The target is a DUF7296 domain-containing protein.

Target sequence: MYFTFYQSNPGGFTIVNDSVCDVVIIETDTADQANKKAEEIGIYFDGCSTGNDCPCCGDRWDAQYSDDKGTEEPELYGVPVYEVKSGLFRSQAYIYHLDGTKEVVNFRDN

Starting binder: QDEFIRRLASGENAEEAKRLLLREAKERGDIGLIDDYLNQIERYVRREERKGDPANREIIEALRQLQRDFLRLTEEEIEEEIAEVV

Computed backbone of the complex, before any changes:
Amino acid sequence: MYFTFYQSNPGGFTIVNDSVCDVVIIETDTADQANKKAEEIGIYFDGCSTGNDCPCCGDRWDAQYSDDKGTEEPELYGVPVYEVKSGLFRSQAYIYHLDGTKEVVNFRDN
Amino acid sequence: QDEFIRRLASGENAEEAKRLLLREAKERGDIGLIDDYLNQIERYVRREERKGDPANREIIEALRQLQRDFLRLTEEEIEEEIAEVV
Repeated sequence: MYFTFYQSNPGGFTIVNDSVCDVVIIETDTADQANKKAEEIGIYFDGCSTGNDCPCCGDRWDAQYSDDKGTEEPELYGVPVYEVKSGLFRSQAYIYHLDGTKEVVNFRDN
Repeated sequence: QDEFIRRLASGENAEEAKRLLLREAKERGDIGLIDDYLNQIERYVRREERKGDPANREIIEALRQLQRDFLRLTEEEIEEEIAEVV
């Protein structure tokens, strides 16, 4: 199942590198496994509580709830990522498949 | 920003919520606000869906439809709708 991690922009910016970007989608069996994989690739949770994010701006990332079921295909806000056209808001998604492959979807190419 | 999300949620349908969001972006001259609001909408909807209150079902569906409507538009189409909103 796919679990979607949305990056907010505390401080007015988003982090984009080889591991994370605007949208990070991770394929695992469970939400807890997705959260663990997310931390391994560089996503951090509870940034305001840990000092990584400013309380005035909020957390950069939110963890999946332990009972989240995920989706059968990669989605942003319930829309398959291959159908997302609004690059203005988010330009791309990184998809970490269960087989270990990483896919990049550029929304403007859709 | 909770007040604005409540205004969107109290709208009659997804089309009215969309118009309110487009007007806000137009008034502030900042199309990037749409992404901020779509993200805030997602947090609100996920929280309310977990409660399972049947009184919120229509509001949640309208906000989900709003998200879908914007995600399937191009940047150029969104800019055109902002320019045309009353």

All structures and binding effects described here are predicted by computation, not measured.

## Design 1

Are N39K and R43M tolerated without loss of predicted affinity?

Prediction: Yes, affinity is about unchanged, and the starting binder remains the current lead. Met43 loses arginine's salt bridge to target Asp62 and hydrogen bond to the Asp59 backbone. Lys39 gives up a hydrogen bond to target Ser8 but meets Tyr77 and pairs with Asp62, probably compensating.

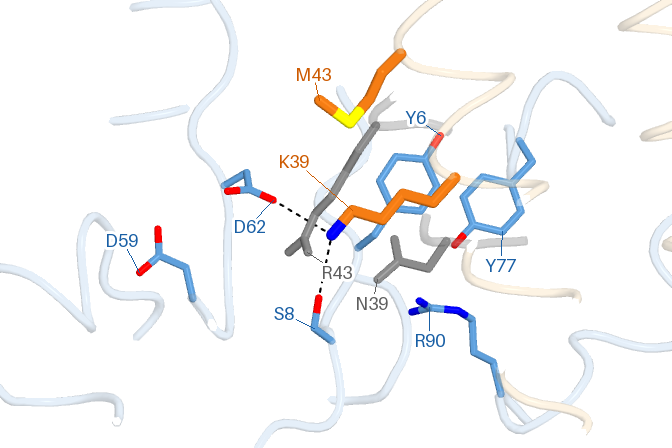
N39K and R43M near target Ser8, Asp59, Asp62 and Tyr77, with old side chains gray, new ones orange and target residues blue. The close-ups each come from a single predicted structure, whose polar contacts are dashed; only those that persist from model to model count as bonds in the text.

## Design 2

With R50E and E75S, would the modelled complex be more or less stable?

Prediction: Less stable, so neither is kept. In the current lead, Arg50 pairs with target Asp67, and Glu75 with target Arg108. Disrupting these charge pairs may be responsible, but the mutant cannot be placed reliably.

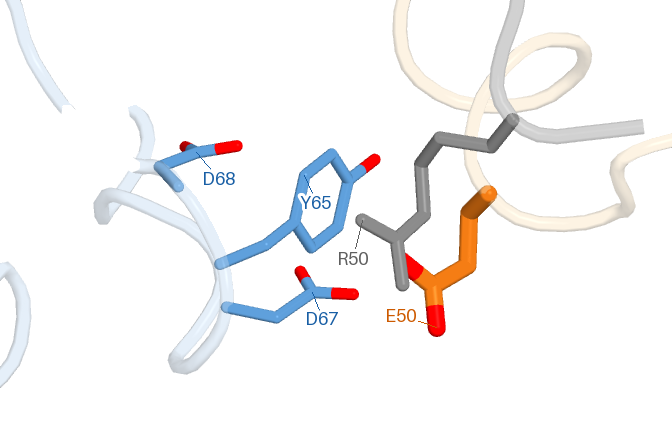
R50E beside target Tyr65, Asp67 and Asp68.

## Design 3

Do L38I and I78P make the binder stick better in the model?

Prediction: No, binding worsens, and both are dropped. Leu38 originally grazes target Tyr77, while Ile78 rests on target Phe89. Proline may disturb the binder's fifth helix, though no dependable structure emerges to show this.

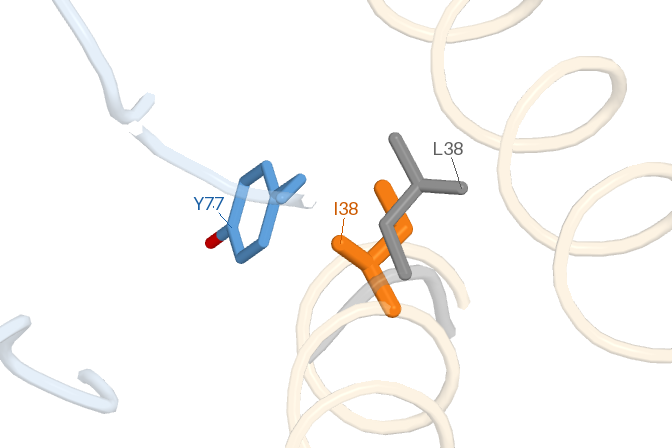
L38I beside target Tyr77.

## Design 4

What would you expect from L71I and E75L?

Prediction: Expect roughly unchanged binding, so the current lead stays. Ile71 keeps leucine's contacts with target Leu76, Tyr77 and Val79 and adds Val84. Leu75 still touches target Leu88 but loses the Arg108 salt bridge. Gain and loss may cancel.

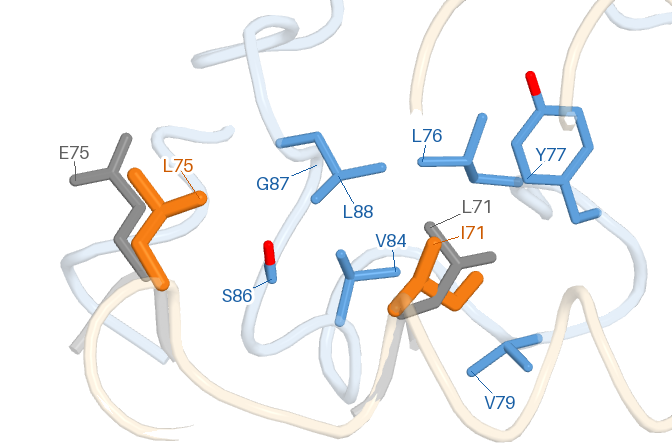
L71I and E75L among target Leu76, Tyr77, Val79, Val84 and Leu88.

## Design 5

Can the binder take R50Y and T74Q without losing predicted affinity?

Prediction: Yes, affinity is similar, though neither is adopted. Tyr50 lies against target Tyr65 and Asp67, perhaps making up for the lost Asp67 salt bridge. Gln74 only brushes target Lys85, where threonine made fuller contact.

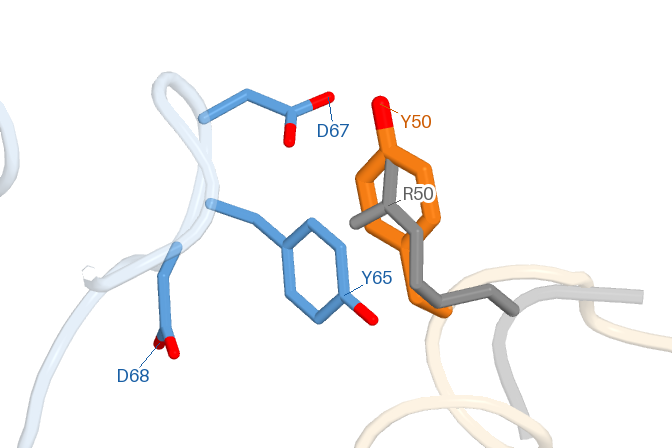
R50Y near target Tyr65, Asp67 and Asp68.

## Design 6

Would L71I and V86N make the computed complex more or less stable?

Prediction: More stable, and this becomes the current lead. Ile71, in the fourth helix, adds contact with target Val84 and Ser86 while keeping backbone hydrogen bonds to Lys85 and Ser86. Binder loop position 86 has no lasting target contact before or after. A better hydrophobic fit at 71 is the likelier cause, although it is not isolated.

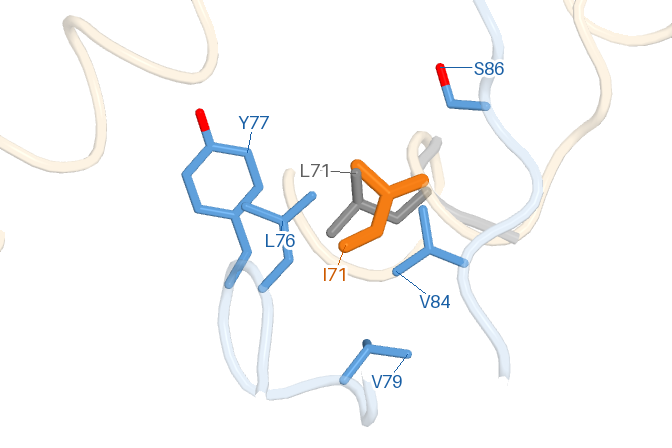
L71I among target Leu76, Tyr77, Val79, Val84 and Ser86.

## Design 7

Does R43E improve the binder's predicted grip?

Prediction: No, it makes binding worse and is discarded. Arg43, in the third helix, forms a salt bridge with target Asp62 and hydrogen bonds with Ser8 and the Asp59 backbone. Glutamate loses these and puts a negative charge beside Asp62, which probably repels it.

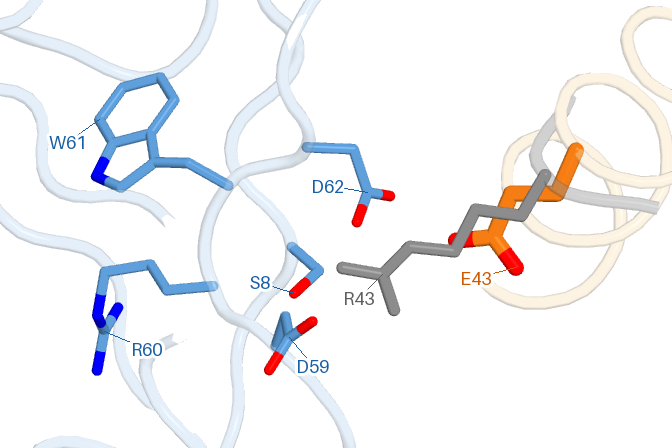
R43E facing target Ser8, Asp59 and Asp62.

## Design 8

What should happen if D35M and R46T are applied?

Prediction: Expect weaker binding, so the current lead stands. Met35 still contacts target Leu88 and Phe89 but loses the Arg90 salt bridge. Thr46 trades arginine's salt bridge to target Asp68 and contact with Tyr65 for a hydrogen bond to Tyr6. The binder also shifts, and either lost charge pair could contribute.

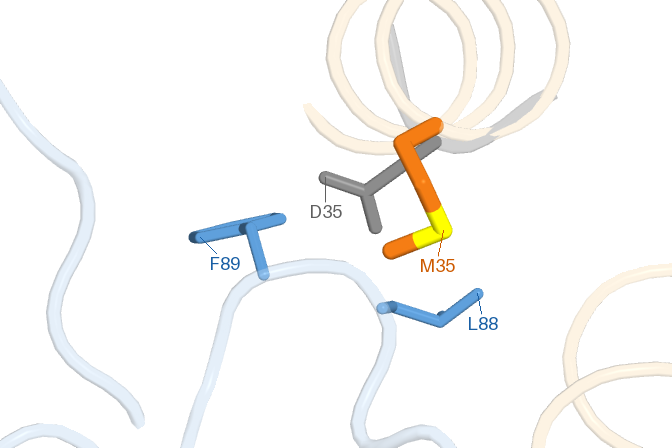
D35M near target Leu88 and Phe89, with the old binder overlaid on the new pose.

## Design 9

Is E42F tolerated without loss of computed affinity?

Prediction: No, affinity falls, and Glu42 stays. Glutamate lies against target Tyr6 and Tyr77, whereas phenylalanine keeps only Tyr77. Binder Asn39 gains contact with target Tyr6 but loses its backbone hydrogen bond with Tyr77. The bulky ring may fit poorly despite its aromatic neighbours.

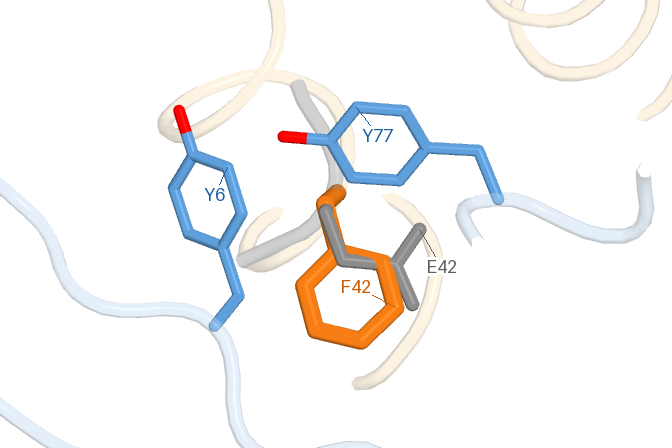
E42F beside target Tyr6 and Tyr77.

## Design 10

If I31V and N39L went in, would predicted stability rise or fall?

Prediction: It rises, and both join the current lead. Val31 touches target Leu88 as isoleucine did. Leu39 keeps the contact with target Ser8 and the backbone hydrogen bond with Tyr77, and now reaches Tyr6. Nonpolar contact with that ring may outweigh hydrogen bonds lost elsewhere, but neither mutation is tested alone.

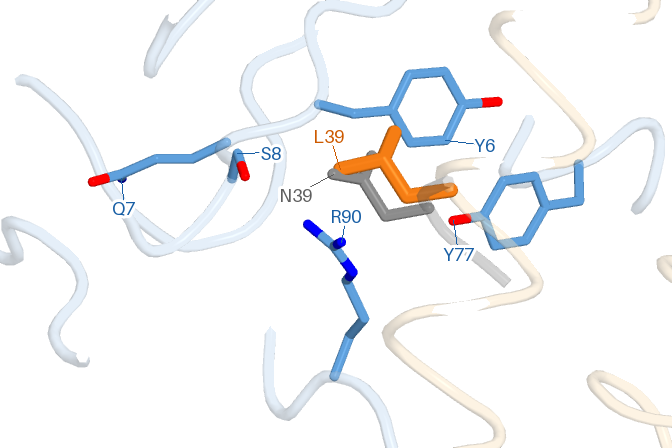
N39L near target Tyr6, Ser8 and Tyr77.

## Design 11

Do L38I and Q67V help the modelled binder stick?

Prediction: No, binding is far worse, and both are rejected. Both positions still touch target Tyr77, and Ile38 adds Phe89. However, binder Leu39 and Arg46 lose hydrogen bonds with target Tyr77 and Gln64, respectively. Side chains branching near the backbone may suit these helices poorly, but the contacts do not fully explain so large a drop.

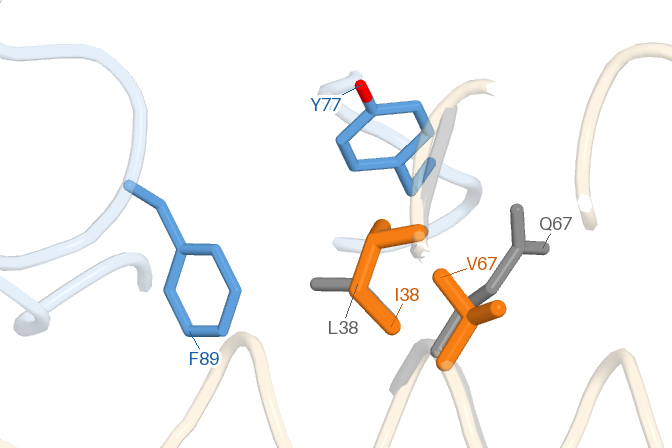
L38I and Q67V beside target Tyr77 and Phe89.

## Design 12

What would you expect from I71M?

Prediction: Expect stronger binding, and Met71 enters the current lead. Like isoleucine, it contacts target Leu76, Tyr77, Val79 and Val84 and bonds backbone to backbone with Lys85. Nearby, binder Arg68 gains contact with target Gly78. Flexible methionine may fill this hydrophobic patch better, though its unchanged partners leave that uncertain.

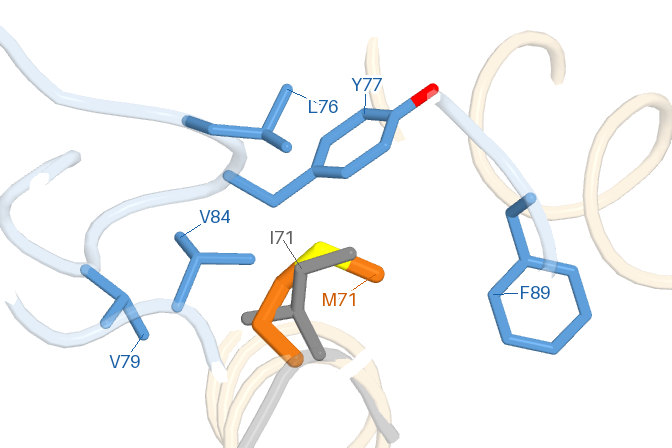
I71M among target Leu76, Tyr77, Val79 and Val84.

## Design 13

Are E42H and R46K tolerated without a cost in predicted affinity?

Prediction: Yes, affinity is about the same, and the current lead is unchanged. His42 keeps glutamate's contacts with target Tyr6 and Tyr77. Lys46 preserves the hydrogen bond to target Gln64 and salt bridge to Asp68, and adds Tyr65. Each seems to do its predecessor's job.

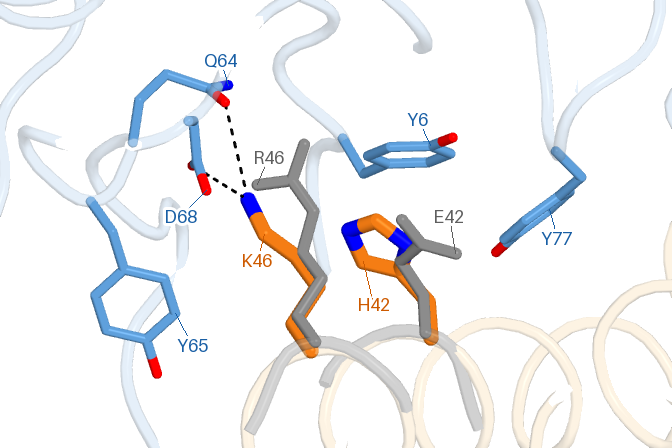
E42H and R46K near target Tyr6, Gln64, Tyr65, Asp68 and Tyr77.

## Design 14

Would Q67Y and R68F leave the modelled complex more or less stable?

Prediction: Much less stable, so neither is kept. Tyr67 retains target Tyr77 and adds Phe89, while Phe68 retains target Val79 but loses Gly78. Binder Ile34, Leu38 and Arg46 lose their respective links to target Phe89, Tyr77 and Gln64. The new rings may crowd the third helix away from its partners.

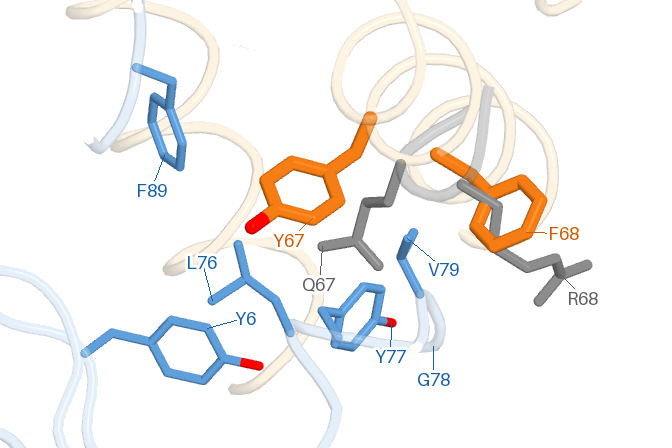
Q67Y and R68F near target Tyr77, Gly78, Val79 and Phe89.

## Design 15

Do L38Q and L39F improve predicted binding?

Prediction: No, they weaken it, and both leucines stay. Gln38 keeps target Tyr77 but loses Phe89, as do binder Ile34 and Phe70. Phe39 has the same partners as leucine. A polar residue at 38 may loosen this hydrophobic cluster, though the extra bulk at 39 could also matter.

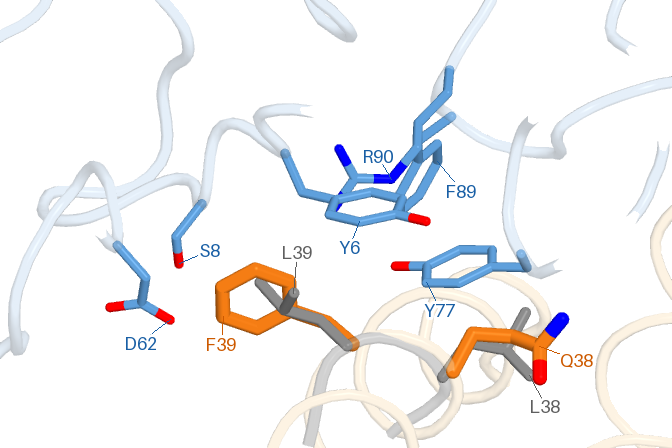
L38Q and L39F near target Tyr6, Ser8, Tyr77 and Phe89.

## Design 16

What should happen with R46K alone?

Prediction: Expect roughly unchanged binding, so Arg46 remains. Lysine again keeps the bonds to target Gln64 and Asp68 and adds contact with Tyr65, suggesting that either positive side chain serves.

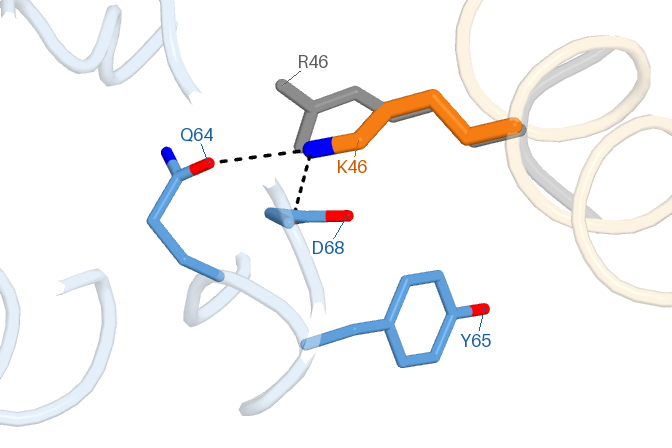
R46K beside target Gln64, Tyr65 and Asp68.

## Design 17

Can L38I and R72A go in without loss of computed affinity?

Prediction: No, affinity drops, and neither is carried forward. Ile38 keeps target Tyr77 but swaps Phe89 for Leu88. Ala72 loses arginine's salt bridge to target Glu83 and contact with Val79, and merely grazes Lys85. Either mutation could be responsible.

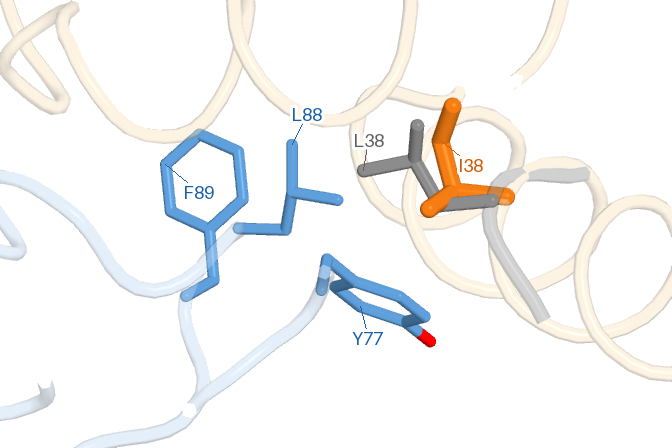
L38I near target Tyr77, Leu88 and Phe89.

## What does this target want from a binder?

The best overall is design 12, which carries I31V, N39L, L71M and V86N and is predicted to bind far better than the start.

Final binder: QDEFIRRLASGENAEEAKRLLLREAKERGDVGLIDDYLLQIERYVRREERKGDPANREIIEALRQLQRDFMRLTEEEIEEEIAEVN

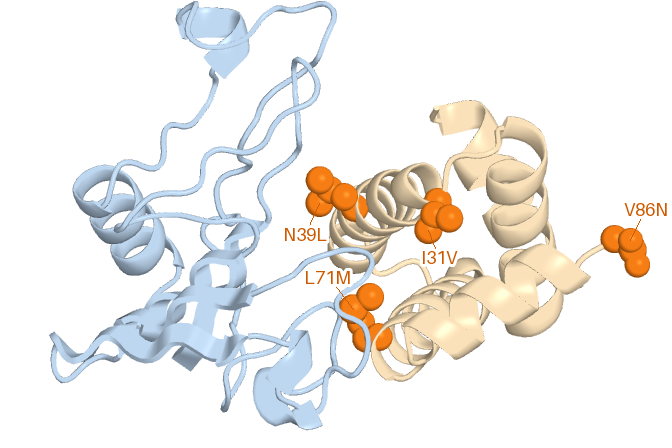
The final complex, with the target pale blue, the binder pale orange and side chains that differ from the start as orange spheres.

The predictions favor a hydrophobic centre flanked by complementary charges. At binder position 71, methionine does best of the residues tried against target Leu76, Tyr77, Val79 and Val84. Leucine suits position 39, by target Tyr6, and position 38, by target Tyr77 and Phe89. Nonpolar binder residues 31, 34, 70 and 78 cover target Leu88 and Phe89, while the backbones of binder 71 and 73 bond to target Lys85 and Ser86.

Around this centre, the models favor positive charge facing target Asp62 and Asp68, supplied by Arg43 and by arginine or lysine at 46. Binder Asp35 and Arg72, paired with target Arg90 and Glu83, also look worth keeping, though each changes only alongside another mutation. The salt bridges from binder 50 and 75 appear more replaceable.

The predictions disfavor glutamate at 43 and phenylalanine at 42. On the evidence of paired mutations, they also argue against isoleucine or glutamine at 38, valine or tyrosine at 67, phenylalanine at 68, glutamate at 50 and proline at 78.